# Editing a nanobody against a Klebsiella OB-fold protein

Target, an OB-fold protein from Klebsiella: LRMNMMISYQELVRTFPSSLSEFSAQEIFDAYSANTVAADKQFKGKWLIISGKVGDINTDITNSAYVAFSVDDSFNSPQASFIESEEDKLANLRQGQYVKAICIGNGDIAKTPMLKNCTLVE

Starting nanobody, numbered sequentially like the target: QVQLVESGGGSVQAGGSLRLSCAASGNTSSILIMGWFRQAPGKEREGVAALITKVLVTYYADSVKGRFTVSLDNAKNTVYLQMNSLKPEDTALYYCAAKVLRSGRSIYNFSDMDYWGQGTQVTVSA

A model of the two together, with the target as the first chain:
């Protein structure tokens, strides 16, 4: 009875949160490098702000635009996939530019942290 | 720097509906989170619904899920709270609140909002 009237399943699982946390790209990278299970508990499925310097801007196999953030000595730079409406803004970013984005943590691929549904925060 | 003005409160019988509005003015582009809070007599203020403006993600207190809907009209800088299936326990002074993005801030607490409206009374009779 309690949830029959909800608009969507996504709304059904969301509770009123206490905070929205910001993490640097380096912090997220360090967490996944240390322990992917612990990092998933911290980030996966949660809305967060990621901040850092743009390392690369590209498209993935699905044609979704993403930013790879610069981190220390890593092939495993965190990758943030952006929503389609943000593509024009991403086209104007430069390597080395400092940005903040609000994203959902999306686990890792071989210790490369993944984030999705990102929007630049302005 | 941000002003919030609530409207739409009133009296309604249980089972009824009301729509609250919160018009934001001033430096509205800096707003990261908008939310609705309420305080009933003798109780602590509680969060009701919140919206992260940049991604339009919504959150609800368990007590209002399925009955209340928060939404944003960006063109008017106005957030709404549609309240359906109202119950006497929804009686409270309802506040709109906003949290702004700030340089160097690493935690954005939903309960520690930066700007608050004056409140609008909602009264639900049995």

All structures and binding effects here are predicted by computer, not measured in a laboratory.

## V57→A + S111→D

Problem: The binder's V57 (CDR2) rests on target W47, while its S111 (CDR3) has no lasting contact. What do a smaller side chain and a new acid do?

Solution: Computed binding goes up, and this mutant becomes the incumbent. A57 still reaches W47, so a methyl group seems sufficient. D111 grazes target F16, and binder K54 gains contact with target I102. Either edit could be responsible.

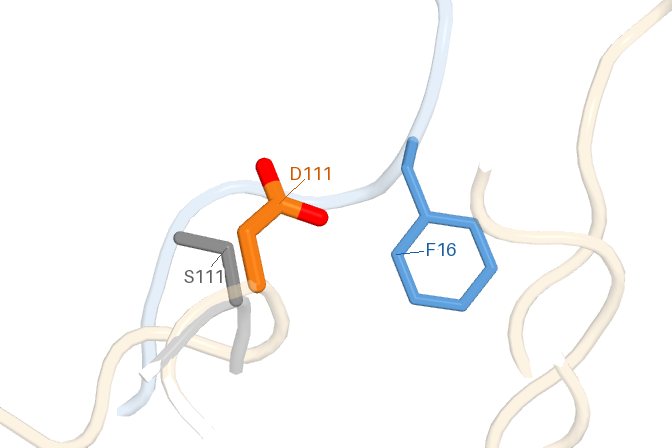
S111→D near target F16, with the old side chain gray, the new one orange and target residues blue. In every panel, a dashed line is a polar contact in that particular model; only those that persist from model to model count as bonds in the text.

## I107→T

Problem: In CDR3, I107 brushes target S19, L20 and S21. How does threonine compare?

Solution: It comes out ahead in the prediction and is carried forward. T107 settles against S21. A small, hydroxyl-bearing side chain probably suits these polar serines better than isoleucine does.

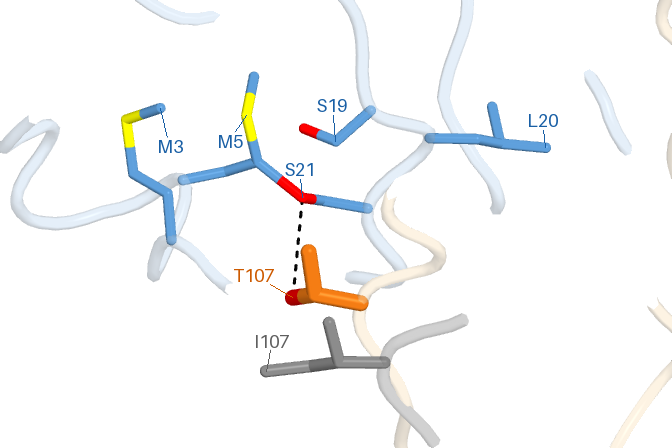
I107→T beside target S19, L20 and S21.

## I52→T + D112→F

Problem: CDR2's I52 lies against target L20 and W47, and CDR3's D112 makes no stable contact. What if one turns polar and the other aromatic?

Solution: Computed binding drops sharply, and the mutant cannot be placed reliably. Threonine may cover that hydrophobic patch poorly, though F112 could also disturb its loop.

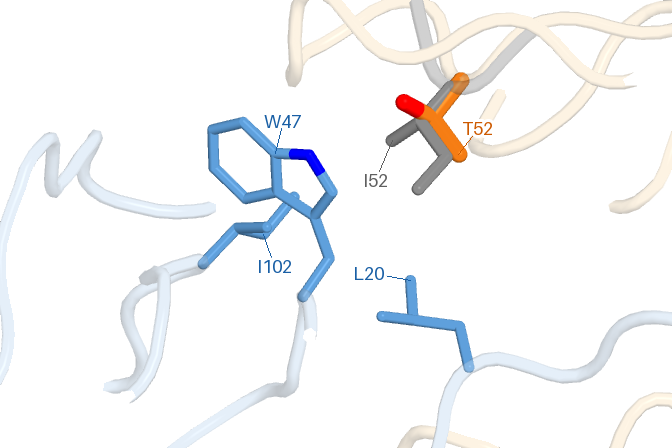
I52→T overlaid on the earlier design's pose, with target L20, W47 and I102.

## Y108→I

Problem: Y108 in CDR3 touches target L20 and I49 and forms a backbone hydrogen bond with L20. Can isoleucine do the same job?

Solution: The edit is predicted to be harmful. I108 keeps both interactions with L20 but misses I49, and binder S106 loses its backbone bond to target E22. The tyrosine's reach appears to matter.

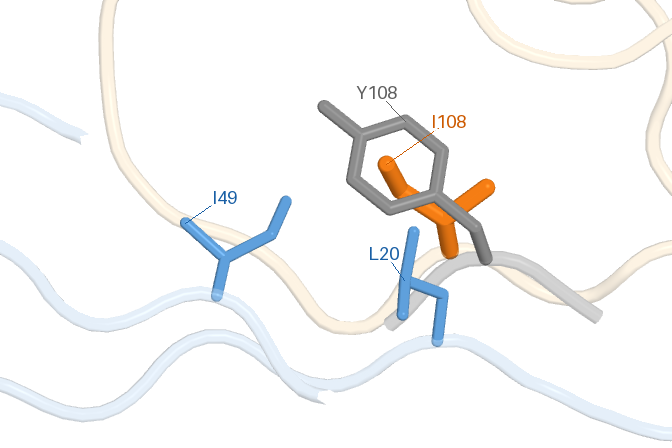
Y108→I with target L20 and I49.

## L32→Y + D111→G

Problem: CDR1's L32 sits against target L20, and binder D111 skims target F16. What follows from enlarging the first and removing the second's side chain?

Solution: The mutant falls far behind in the prediction, with no dependable pose. Tyrosine might not fit the leucine's space, and glycine might loosen CDR3, but their effects cannot be separated.

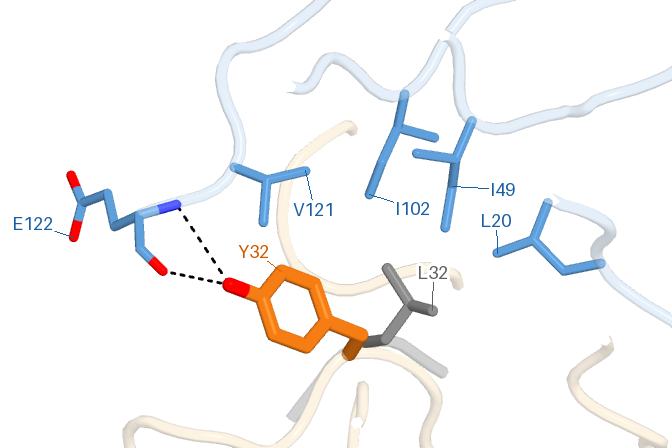
L32→Y near target L20, I49 and I102.

## V55→Y

Problem: V55 in CDR2 contacts target W47 and I102. What does an aromatic ring do here?

Solution: This single edit is predicted to be very harmful and leaves the binding pose uncertain. Valine probably fits a tight hydrophobic space that cannot accommodate tyrosine.

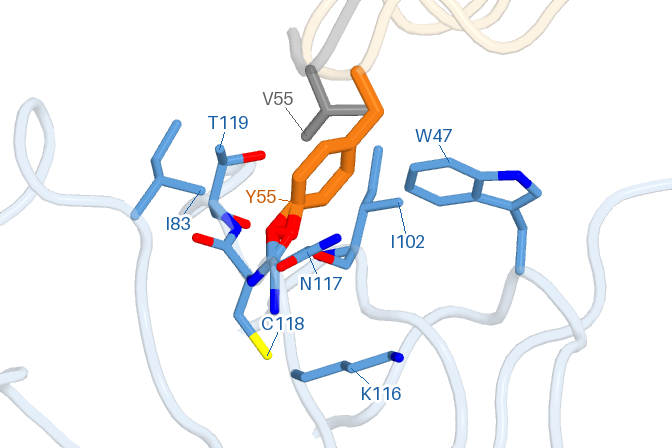
V55→Y with target residues including W47 and I102.

## L32→V + Y108→I

Problem: Binder L32 and Y108 both touch target L20, and Y108 also reaches target I49. What happens when both shrink?

Solution: Computed binding goes down steeply, and no convincing pose emerges. Y108→I alone cost less, so L32→V appears to add damage, at least in this pairing. Leucine's length and shape may be needed to cover L20.

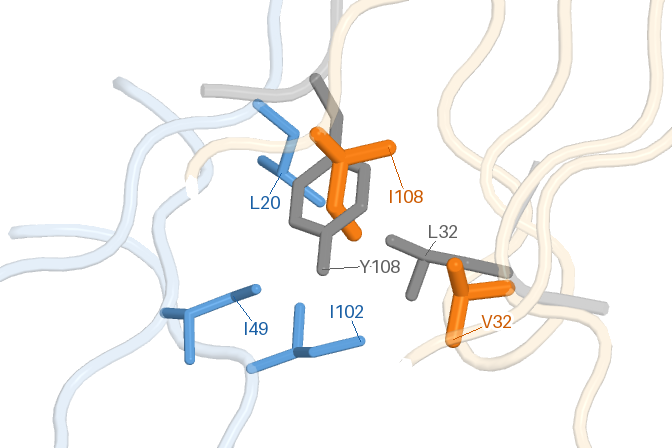
L32→V + Y108→I around target L20, I49 and I102.

## Y59→L + T107→V

Problem: CDR2's Y59 leans on target S18, and binder T107 on target S21. How do two purely hydrocarbon replacements fare?

Solution: They come out far behind in the prediction. L59 touches target F16 instead, while V107 only skims target S19, L20 and S21, as isoleucine did. That fits a preference for a hydroxyl at 107, although losing the ring at 59 may also count.

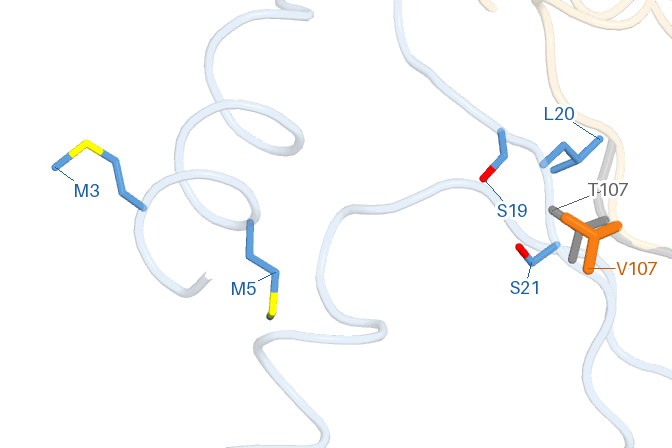
T107→V alongside target S19, L20 and S21.

## L101→V

Problem: L101 in CDR3 lightly touches target V121 and E122. What does shortening it do?

Solution: Computed binding goes down. Yet V101 packs against V121, binder S106 gains a hydrogen bond to target E22, and binder D111 bonds to the backbone of target T15 and F16. These contacts do not explain the loss.

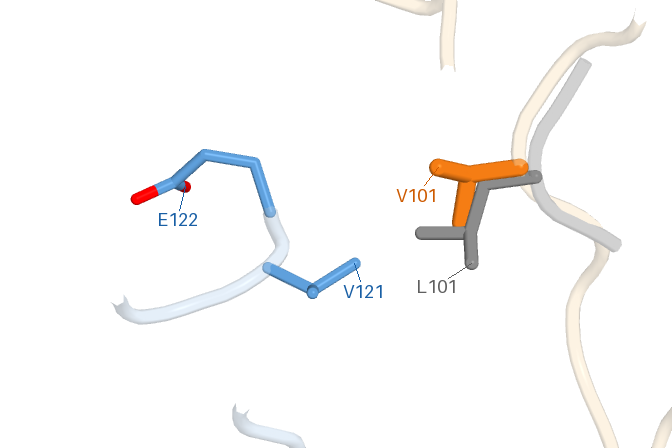
L101→V next to target V121 and E122.

## F110→D + D111→N

Problem: CDR3's F110 covers target F16, S18, S19 and L20, with a backbone hydrogen bond to S18. Binder D111 grazes F16. What if the ring becomes an acid and its neighbor an amide?

Solution: The pair is predicted to be severely harmful. The pose shifts, D110 holds no lasting contact, and N111 merely brushes target V13. Putting a charge where a ring met hydrophobic residues is the likelier cause.

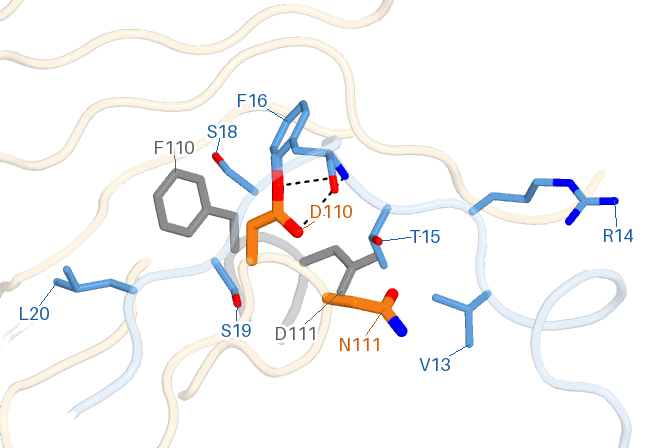
F110→D + D111→N with target residues including V13, F16, S18 and L20.

## Y59→T + Y108→Q

Problem: Binder Y59 meets target S18, and binder Y108 spans target L20 and I49. Can smaller polar residues stand in for both?

Solution: In the prediction, this mutant comes out far behind. T59 touches target F16 and P17. Q108 keeps its packing and backbone bond with L20 but, like isoleucine, misses I49. Losing either ring could contribute.

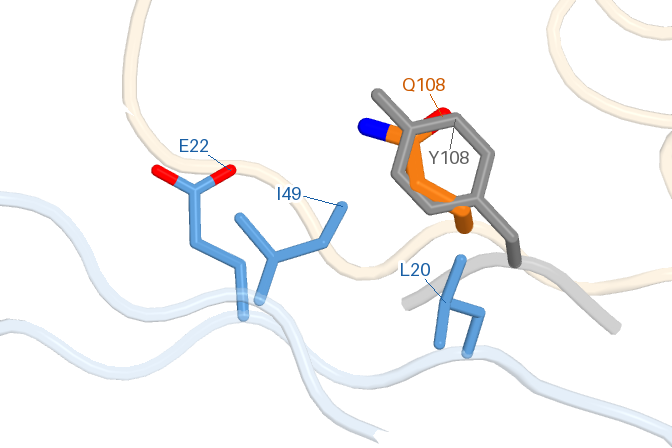
Y108→Q with target L20, E22 and I49.

## L56→G + R105→S

Problem: CDR2's L56 has no regular contact. CDR3's R105 lies against target E22 and forms a salt bridge with target E27. What comes of trimming both?

Solution: Computed binding goes up, making this mutant the incumbent. G56 remains out of contact, S105 only grazes E22, and the salt bridge disappears, as does binder G104's hydrogen bond to target K100. The contacts do not account for the gain, though glycine may ease the CDR2 turn.

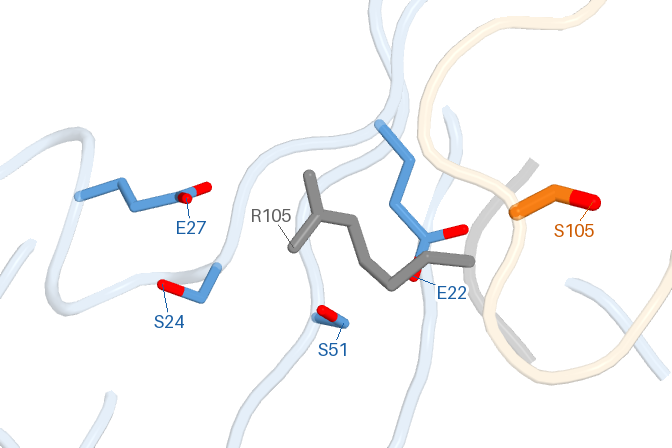
R105→S near target E22, S24 and E27.

## F110→W

Problem: In the incumbent, F110 rests on target F16, S18 and S19 and keeps its backbone bond to S18. What does a larger ring system do?

Solution: Tryptophan is predicted to be very harmful. It retains those contacts, and binder R102 gains a hydrogen bond to target K100, but binder F37 and D111 both lose F16. The extra bulk may push neighboring residues away from the target.

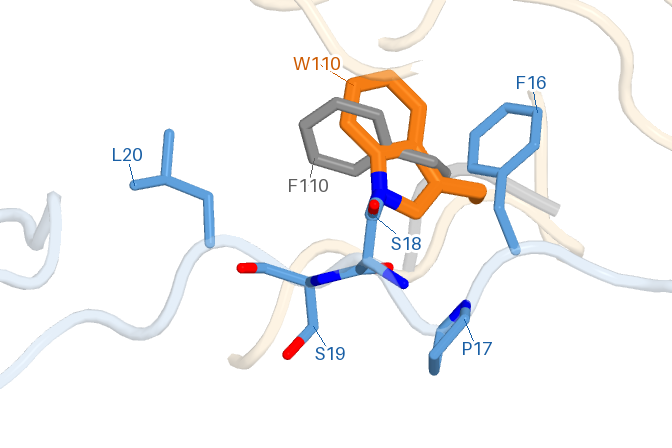
F110→W with target F16, S18, S19 and L20.

## F110→H

Problem: How does histidine, a smaller and more polar ring, serve in place of binder F110 against target F16, S18 and S19?

Solution: Computed binding plunges. H110 barely reaches S18 and S19, the backbone bond is gone, and neither it nor binder D111 holds F16. Together with tryptophan, this suggests the site is sensitive to both size and polarity.

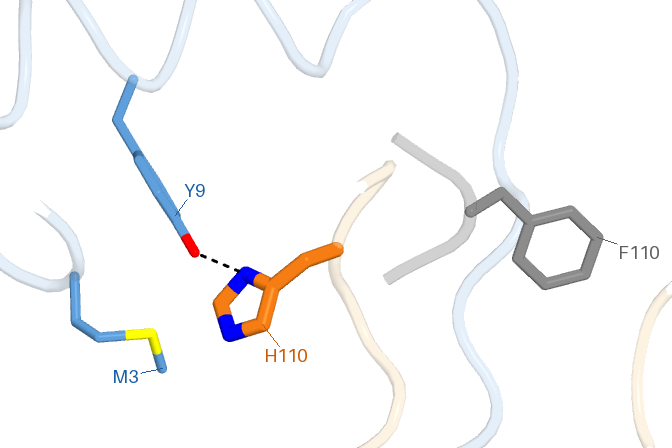
F110→H with the old binder overlaid on the new pose, showing target M3 and Y9.

## N109→F + F110→Y

Problem: CDR3's N109 brushes target S18 and S19, beside binder F110 on target F16, S18 and S19. What do an added ring and an added hydroxyl bring?

Solution: The mutant comes out behind in the prediction, though less so than the other mutants at 110. F109 meets target R14 and S19. Y110 keeps the old packing and adds target L20, but loses the backbone bond to S18, while binder D111 leaves F16. Tyrosine may be a near match for phenylalanine, but F109 obscures its effect.

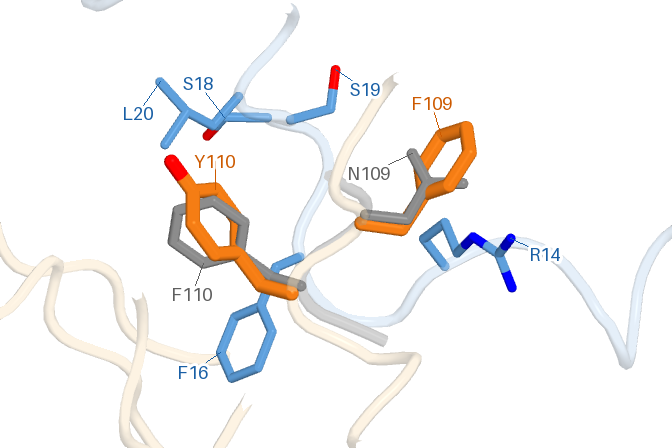
N109→F + F110→Y with target R14, F16, S18, S19 and L20.

## K54→I + F110→Q

Problem: CDR2's K54 lies against target I102, and binder F110 against target F16, S18 and S19. What if the first becomes hydrophobic and the second polar?

Solution: Computed binding goes down heavily, with no trustworthy pose. Other replacements of F110 make glutamine the natural suspect, so little can be concluded about I54.

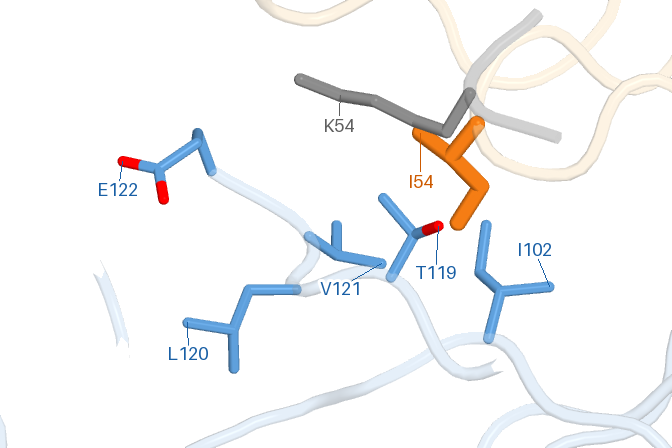
K54→I overlaid on the earlier design's pose, near target I102, T119 and V121.

## D111→Y

Problem: Binder D111 now packs against target F16. How does an aromatic side chain fare there?

Solution: It is predicted to be harmful. Y111 contacts target R14 instead of F16, and binder Y59 loses F16 too. The ring may be too bulky for the aspartate's spot.

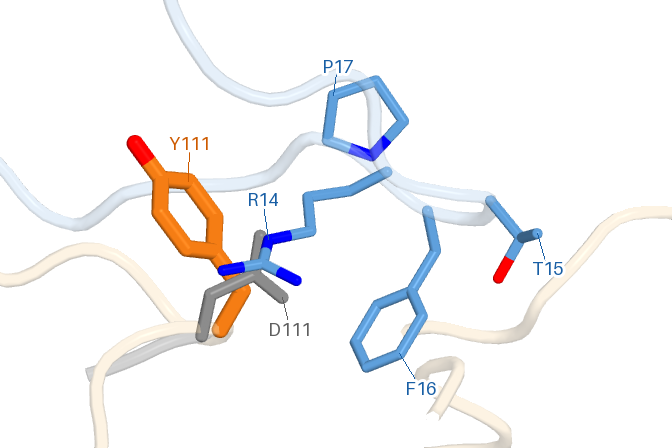
D111→Y with target R14, T15, F16 and P17.

## Y108→S

Problem: Binder Y108 reaches target I49 while its backbone bonds to target L20. What does serine, with a hydroxyl but no ring, do?

Solution: It lands far behind in the prediction. S108 only grazes L20, binder F110 loses its backbone bond to target S18, and binder Y59 and D111 leave target F16. A new hydrogen bond from binder R102 to target K100 does not compensate. The ring probably steadies this whole stretch of CDR3.

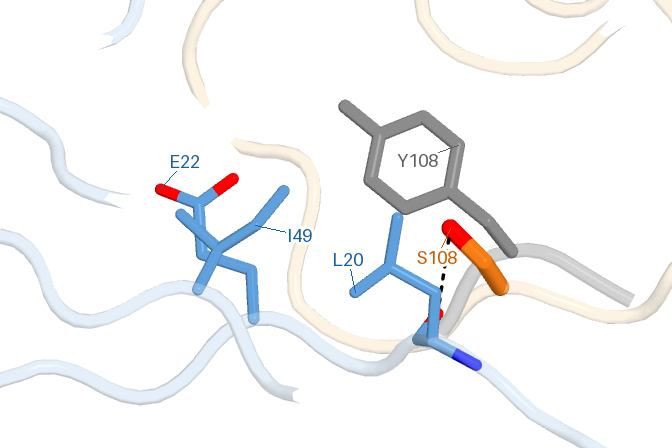
Y108→S with target L20, E22 and I49.

## The resulting design

The best design carries L56→G + V57→A + R105→S + I107→T + S111→D. It comes out far ahead of the start in the prediction, with a moderately confident interface.

Its sequence: QVQLVESGGGSVQAGGSLRLSCAASGNTSSILIMGWFRQAPGKEREGVAALITKVGATYYADSVKGRFTVSLDNAKNTVYLQMNSLKPEDTALYYCAAKVLRSGSSTYNFDDMDYWGQGTQVTVSA

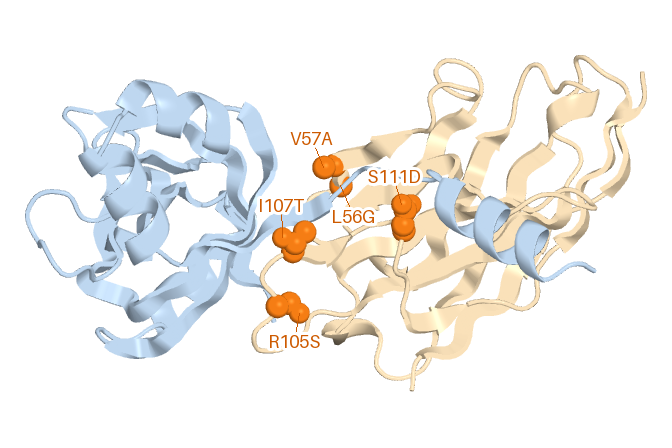
The final complex, with the target pale blue, the binder pale orange and side chains that differ from the start as orange spheres.

## What this target wants

The predictions favor a CDR3 that runs along the target's S18 to E22 stretch, with backbone hydrogen bonds from binder S106, Y108 and F110 to target E22, L20 and S18. Tyrosine at 108 reaches target I49, while phenylalanine at 110 covers target F16, which binder F37, A50, Y59 and D111 also touch. Threonine is preferred to isoleucine at 107, aspartate to tyrosine at 111, and leucine to valine at 101.

Target L20, W47 and I102 appear to want closely fitted aliphatic side chains, supplied by binder L32, I52, V55 and A57. The evidence is most direct for V55, since the others change only in pairs. Small residues are acceptable at 56 and 105, and the salt bridge to target E27 seems dispensable.

The predictions argue against large rings at binder positions 55 and 111, against removing the ring at 108, and against bulkier or more polar replacements at 110.